# Shaping a minibinder against an archaeal helix-turn-helix protein

The surface this binder covers is mostly helical, bordered by strands and loops. It belongs to an archaeal HTH iclR-type domain-containing protein, and the 90-residue minibinder meets it with its second and third helices and the loop between them. All structures and binding effects here are computed, not measured.

Target sequence: MSDTKIFRRMPRKLLEKVAALPDMLKEPFVALYCLESSLNRPVKAAEVAKHIGKARAYTHSLLLQLERLGLVKTSKKGKVKLFSINPERGKKE

Starting binder: SNLLMKLKKRLFKKIVKRTFPINKKEIIKIAKKEGMSKDEITELATQTLGNAIDAAAEATGGEMNDETDEKNEAVELSVKITEEIVAAVQ

Each variant is compared with the baseline, the best design up to that point. Substitutions are always in the binder.

## The connecting loop and its flanking helices

What does D66E do in the loop? It is predicted to leave binding about unchanged, so the baseline stays. The binder's Asp66 hydrogen-bonds to the backbone of target Ala46, whereas the longer glutamate only grazes target Arg56. Binder Asn72 also leaves target His60, but a new hydrogen bond from the binder's Asn65 backbone to Arg56 may compensate.

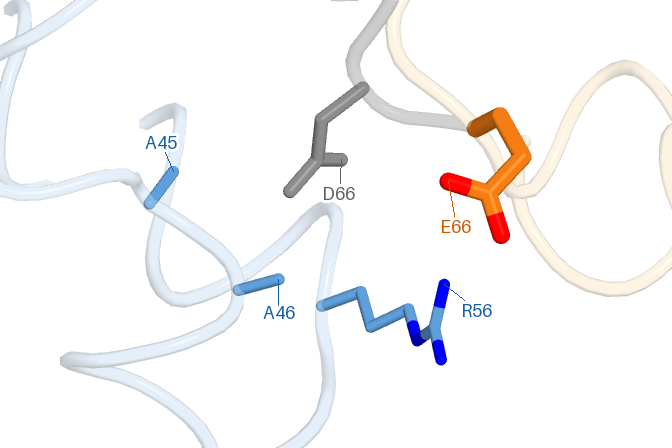
D66E is shown near target Ala45, Ala46 and Arg56, with the old side chain gray, the new one orange and target residues blue. Dashes in these pictures mark polar contacts in a single prediction; the text follows the consensus of the predictions, so the two can differ.

How does S78Y fare in helix 3? It is predicted to diminish binding sharply and is discarded. The binder's Ser78 hydrogen-bonds to target Ser61, while the tyrosine variant cannot be placed reliably on the target. Both residues carry a hydroxyl, so the ring's bulk is the likely problem.

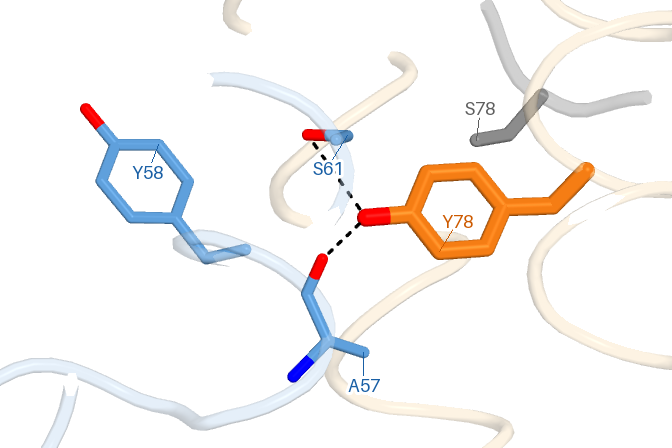
S78Y is shown with target Ala57, Tyr58 and Ser61.

What about D39F/E76F, in helices 2 and 3? The pair is predicted to be severely damaging and is dropped. Binder Asp39 only brushes target Pro22 and Met24, while binder Glu76 lies against target Leu64 and forms a salt bridge with Lys81. The variant has no dependable docked structure. Losing the salt bridge could matter, but neither phenylalanine can be singled out.

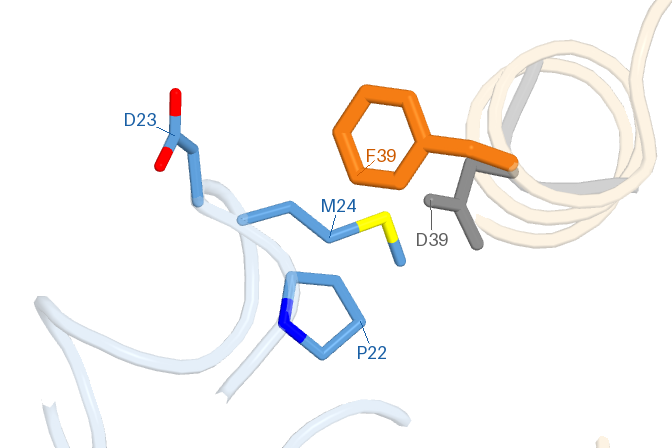
D39F is shown beside target Pro22, Asp23 and Met24.

What follows from V75H in helix 3? Predicted binding falls steeply, and valine stays. The binder's Val75 nestles against target His60 and Ser61; with histidine, no trustworthy complex emerges. A larger, polar ring probably fits poorly against this stretch of target helix.

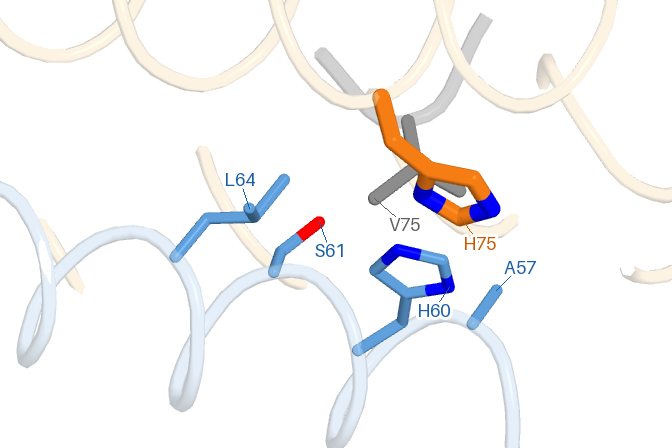
V75H is shown among target Ala57, His60, Ser61 and Leu64.

## Around the target's Tyr58 and Lys81

What is the effect of Q47K/E63D, in helix 2 and the loop? Together they are predicted to boost binding, and the variant becomes the baseline. Binder Lys47 rests against target Tyr58, as the glutamine did, and binder position 63 has no persistent contact in either form. The contact between binder Asn72 and target His60 disappears. Lysine can suit an aromatic neighbor, but the contacts neither explain the gain nor assign it to one substitution.

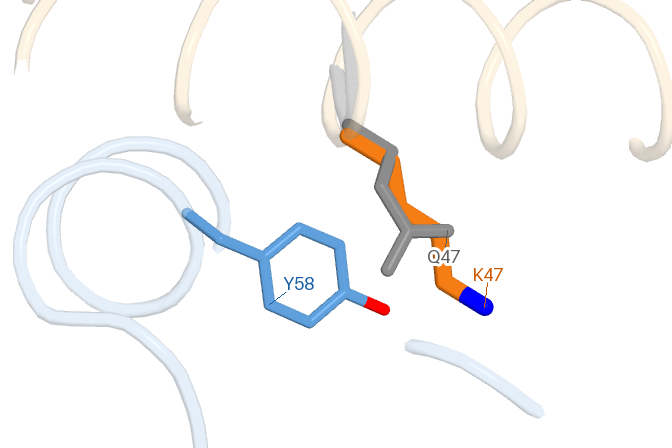
Q47K is shown next to target Tyr58.

How does E43V affect helix 2? It is predicted to diminish binding and is not kept. The binder's Glu43 touches target Met24 and hydrogen-bonds to Tyr58. Valine preserves the Met24 contact but has no polar group, so the missing hydrogen bond is a plausible cause.

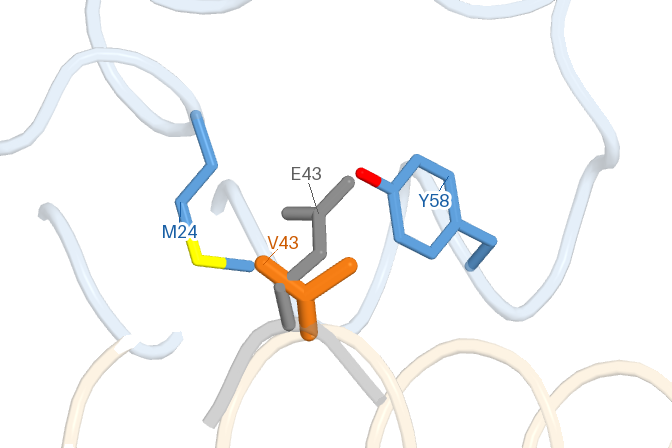
E43V is shown with target Met24 and Tyr58.

What happens with E67T in the loop? The substitution is predicted to be highly damaging, so glutamate remains. Binder Glu67 makes only glancing contact with target Ala45, His60, Val80 and Lys81, yet the threonine variant finds no convincing position on the target. Such light contacts do not account for the loss, though a branched side chain might distort the loop.

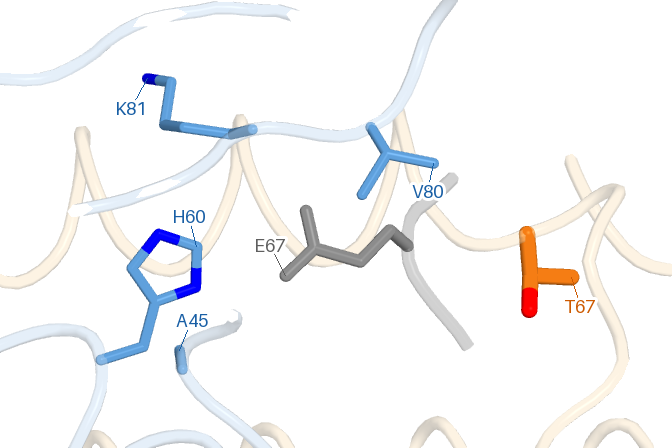
E67T, laid onto the earlier design's pose, is shown with target Ala45, His60, Val80 and Lys81.

How does K47R compare in helix 2? It is predicted to be tolerated without advantage, and the baseline keeps lysine. Both binder side chains lean on target Tyr58. Arginine also comes near the like charge of target Lys54, with no evident net cost.

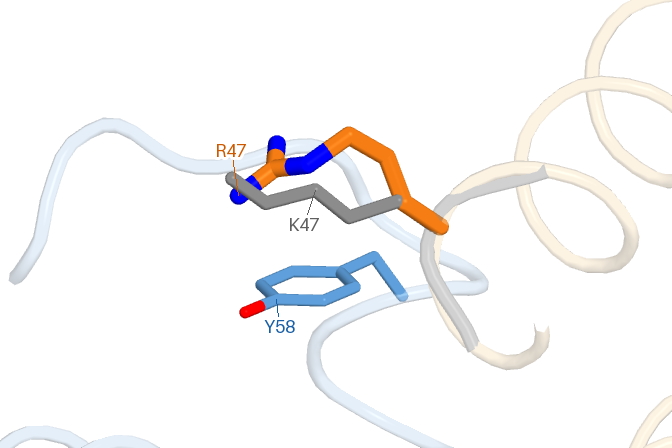
K47R is shown beside target Tyr58.

What comes of K47L/E76W, in helices 2 and 3? Binding is predicted to diminish greatly, and the pair is set aside. In the baseline, binder Lys47 contacts target Tyr58 and binder Glu76 pairs with target Lys81; the variant's placement is too uncertain to read. This is another large loss involving an aromatic residue at position 76, but again a second substitution could share the blame.

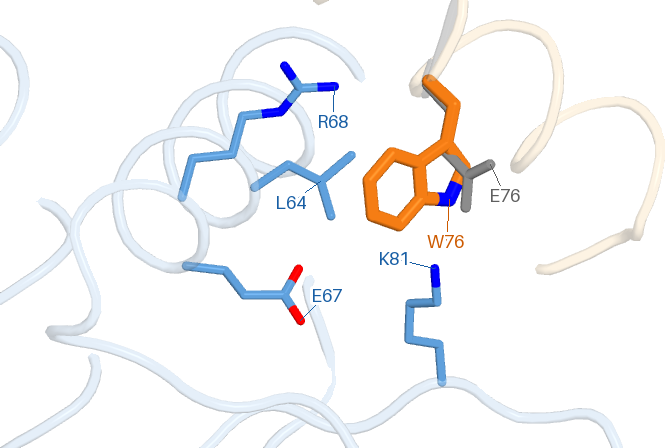
E76W, laid onto the earlier design's pose, is shown with target Leu64, Glu67, Arg68 and Lys81.

## Along the target's helix, from Arg56 to Arg68

What does K80N change in helix 3? It is predicted to be advantageous and joins the baseline. The binder's Lys80 has no lasting contact with the target, whereas asparagine hydrogen-bonds to target Arg68. Replacing a positive charge near that arginine with a hydrogen-bond acceptor probably accounts for the gain.

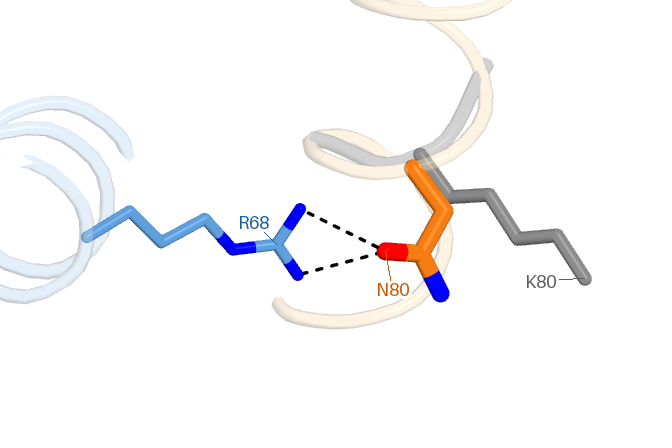
K80N is shown with target Arg68.

And T46S, in helix 2? This substitution is predicted to boost binding and is carried forward. Binder Ser46 retains threonine's contact with target Tyr58 and its hydrogen bond to Gln65, but no longer reaches Leu62. Binder Ser78 also loses its hydrogen bond to target Ser61. These losses do not explain an improvement; perhaps the smaller side chain lets the helices settle more comfortably.

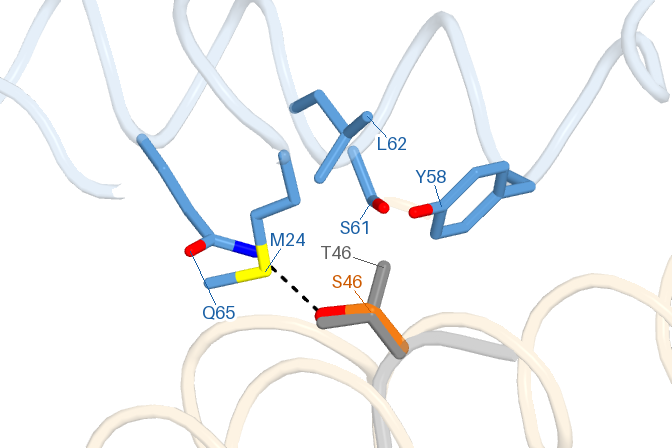
T46S is shown among target Met24, Tyr58, Ser61, Leu62 and Gln65.

## The loop and the Met24 edge

What does N65T do in the loop? Predicted binding holds about level, and the baseline is unchanged. Binder Asn65 skims target Arg56, while threonine makes no consistent contact. Binder Asp66 regains its hydrogen bond to the backbone of target Ala46. The side chain at position 65 appears to contribute little.

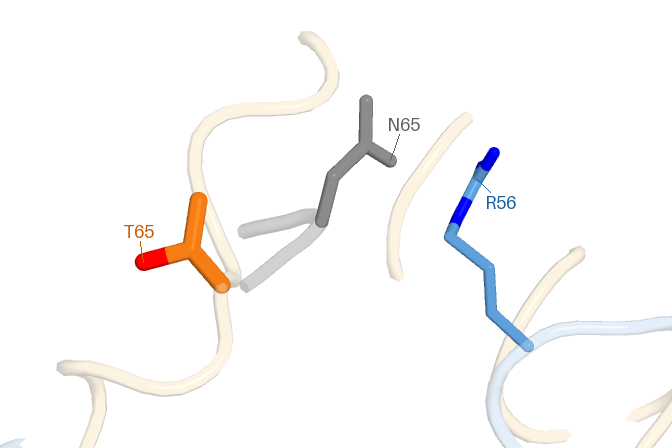
N65T is shown near target Arg56.

How does E67G turn out in the same loop? It is predicted to be tolerated, with no gain, and is not adopted. Binder Glu67 now rests on target Val80, while glycine only just reaches target Lys79. The glutamate therefore seems dispensable here. The earlier loss with threonine may reflect that residue's shape, although the baseline has changed since.

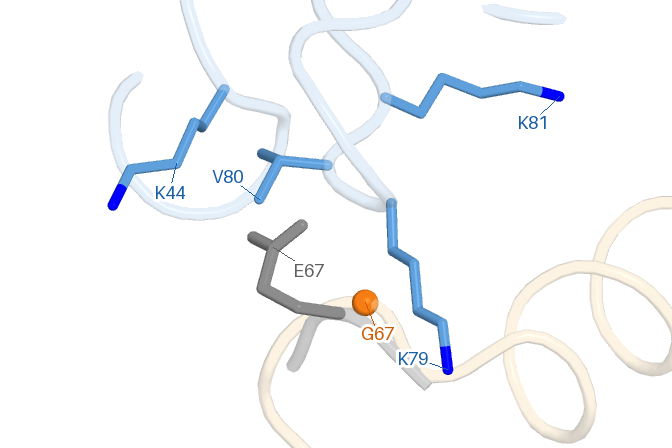
E67G is shown with target Lys44, Lys79, Val80 and Lys81.

What does E43V do in the present baseline? This time it is predicted to be neutral, and glutamate stays. Binder Glu43 no longer hydrogen-bonds to target Tyr58, and valine matches its contact with Met24, so there is probably less to lose. Elsewhere, binder Asp39 leaves target Pro22, binder Glu67 meets target Lys44, and binder Asp69 forms a salt bridge with target Lys76. A substitution's effect can depend on the design around it.

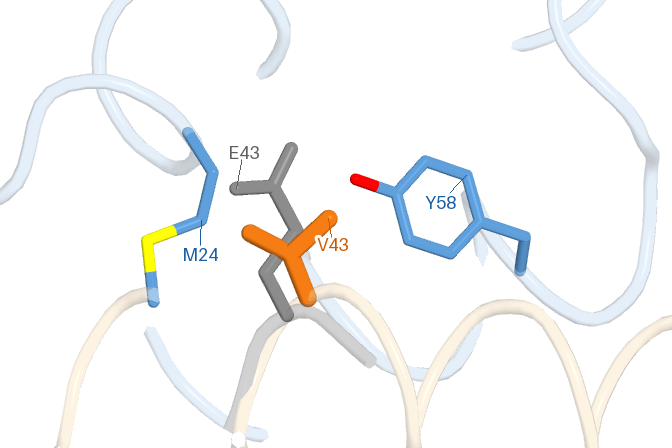
E43V is shown beside target Met24 and Tyr58.

Where does T42I/S46T in helix 2 lead? The combination is predicted to be damaging and is left behind. Binder Ile42 touches target Met24 as threonine did, while binder Thr46 recovers target Leu62 and keeps Tyr58 and Gln65. The binder's hydrogen bond from Ser78 to target Ser61 returns and new polar links reach target Lys76 and Lys81, but links to target Pro22, Val80 and the Arg56 backbone are lost. The result fits the earlier preference for serine at position 46, though Ile42 may contribute.

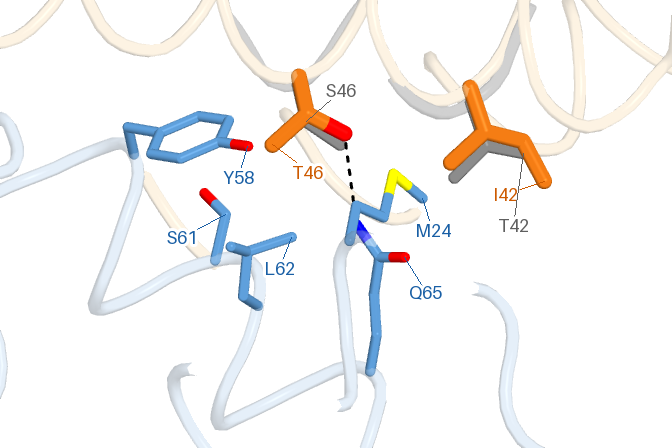
T42I/S46T is shown with target Met24, Tyr58, Ser61, Leu62 and Gln65.

## Helix 3 and the target's basic residues

What is the result of E76M? Binding is predicted to diminish, so glutamate is retained. Binder Glu76 contacts target Leu64 and forms a salt bridge with Lys81. Methionine does neither and instead meets target Pro22, while binder Glu67 leaves target Val80, suggesting that the binder has shifted. This lone substitution supports the inference that the charge pair helps position helix 3.

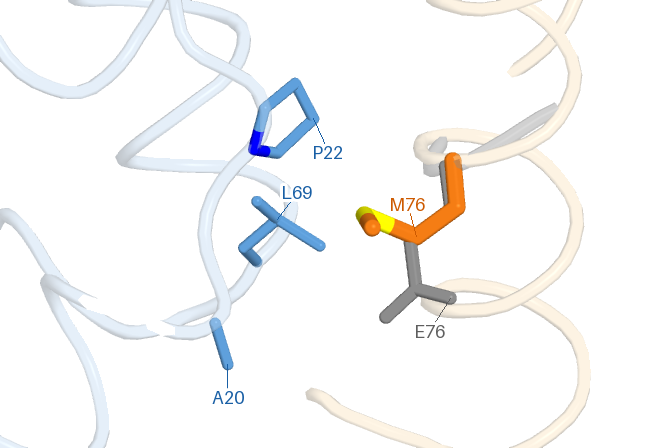
E76M, with the old binder laid onto the new pose, is shown with target Ala20, Pro22 and Leu69.

How does E83Q fare farther along the helix? It is predicted to make little difference, and the baseline stands. Binder Glu83 forms a salt bridge with target Arg68, and glutamine offers a hydrogen bond instead. Binder Asp66 also trades a salt bridge with target Arg56 for a hydrogen bond to the Ala46 backbone. A neutral acceptor seems sufficient at position 83.

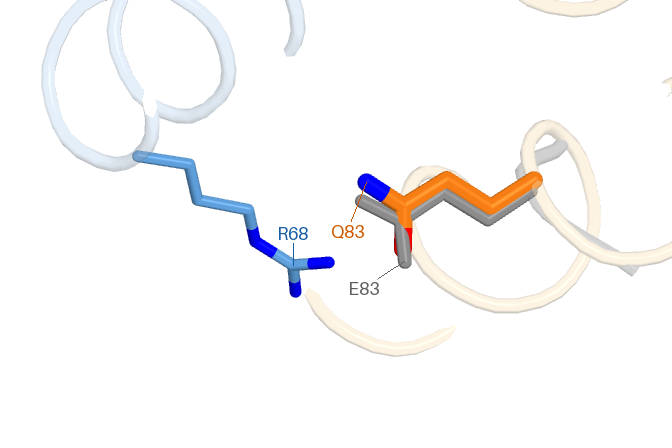
E83Q is shown next to target Arg68.

## The interface as a whole

The best design carries T46S/Q47K/E63D/K80N. It is predicted to bind far better than the starting design, and its interface is modelled with confidence.

Final binder: SNLLMKLKKRLFKKIVKRTFPINKKEIIKIAKKEGMSKDEITELASKTLGNAIDAAAEATGGDMNDETDEKNEAVELSVNITEEIVAAVQ

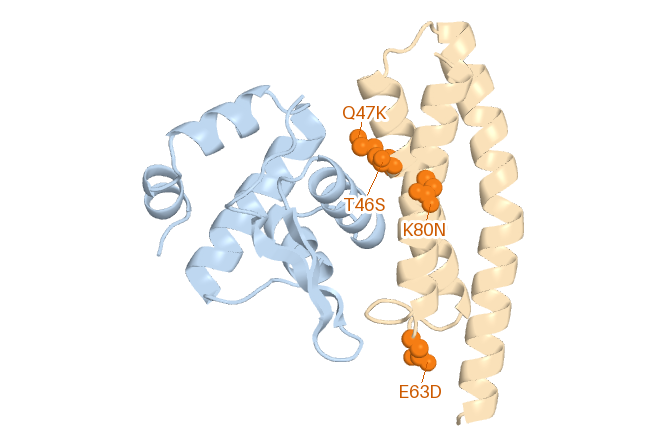
The final complex is shown with the target pale blue, the binder pale orange and side chains that differ from the start as orange spheres.

The predictions favor compact side chains where the binder crosses the target's Ala57–Gln65 stretch: serine at binder position 46, valine at 75 and serine at 78. Binder Ile53, Asp54 and Val79 also contact this stretch but remain untested. Lysine or arginine at binder position 47 suits target Tyr58, while binder Thr42 and Glu43 cover target Met24.

For the target's basic residues, the predictions favor acidic or hydrogen-bond-accepting partners on the binder: glutamate at 76 for Lys81, and asparagine at 80 with glutamate or glutamine at 83 for Arg68. The binder's loop accepts several changes at positions 65 to 67. The choices to avoid are bulky rings at 75 or 78, hydrophobic replacements for Glu76, threonine at 67, and valine at 43 when the glutamate there hydrogen-bonds to target Tyr58.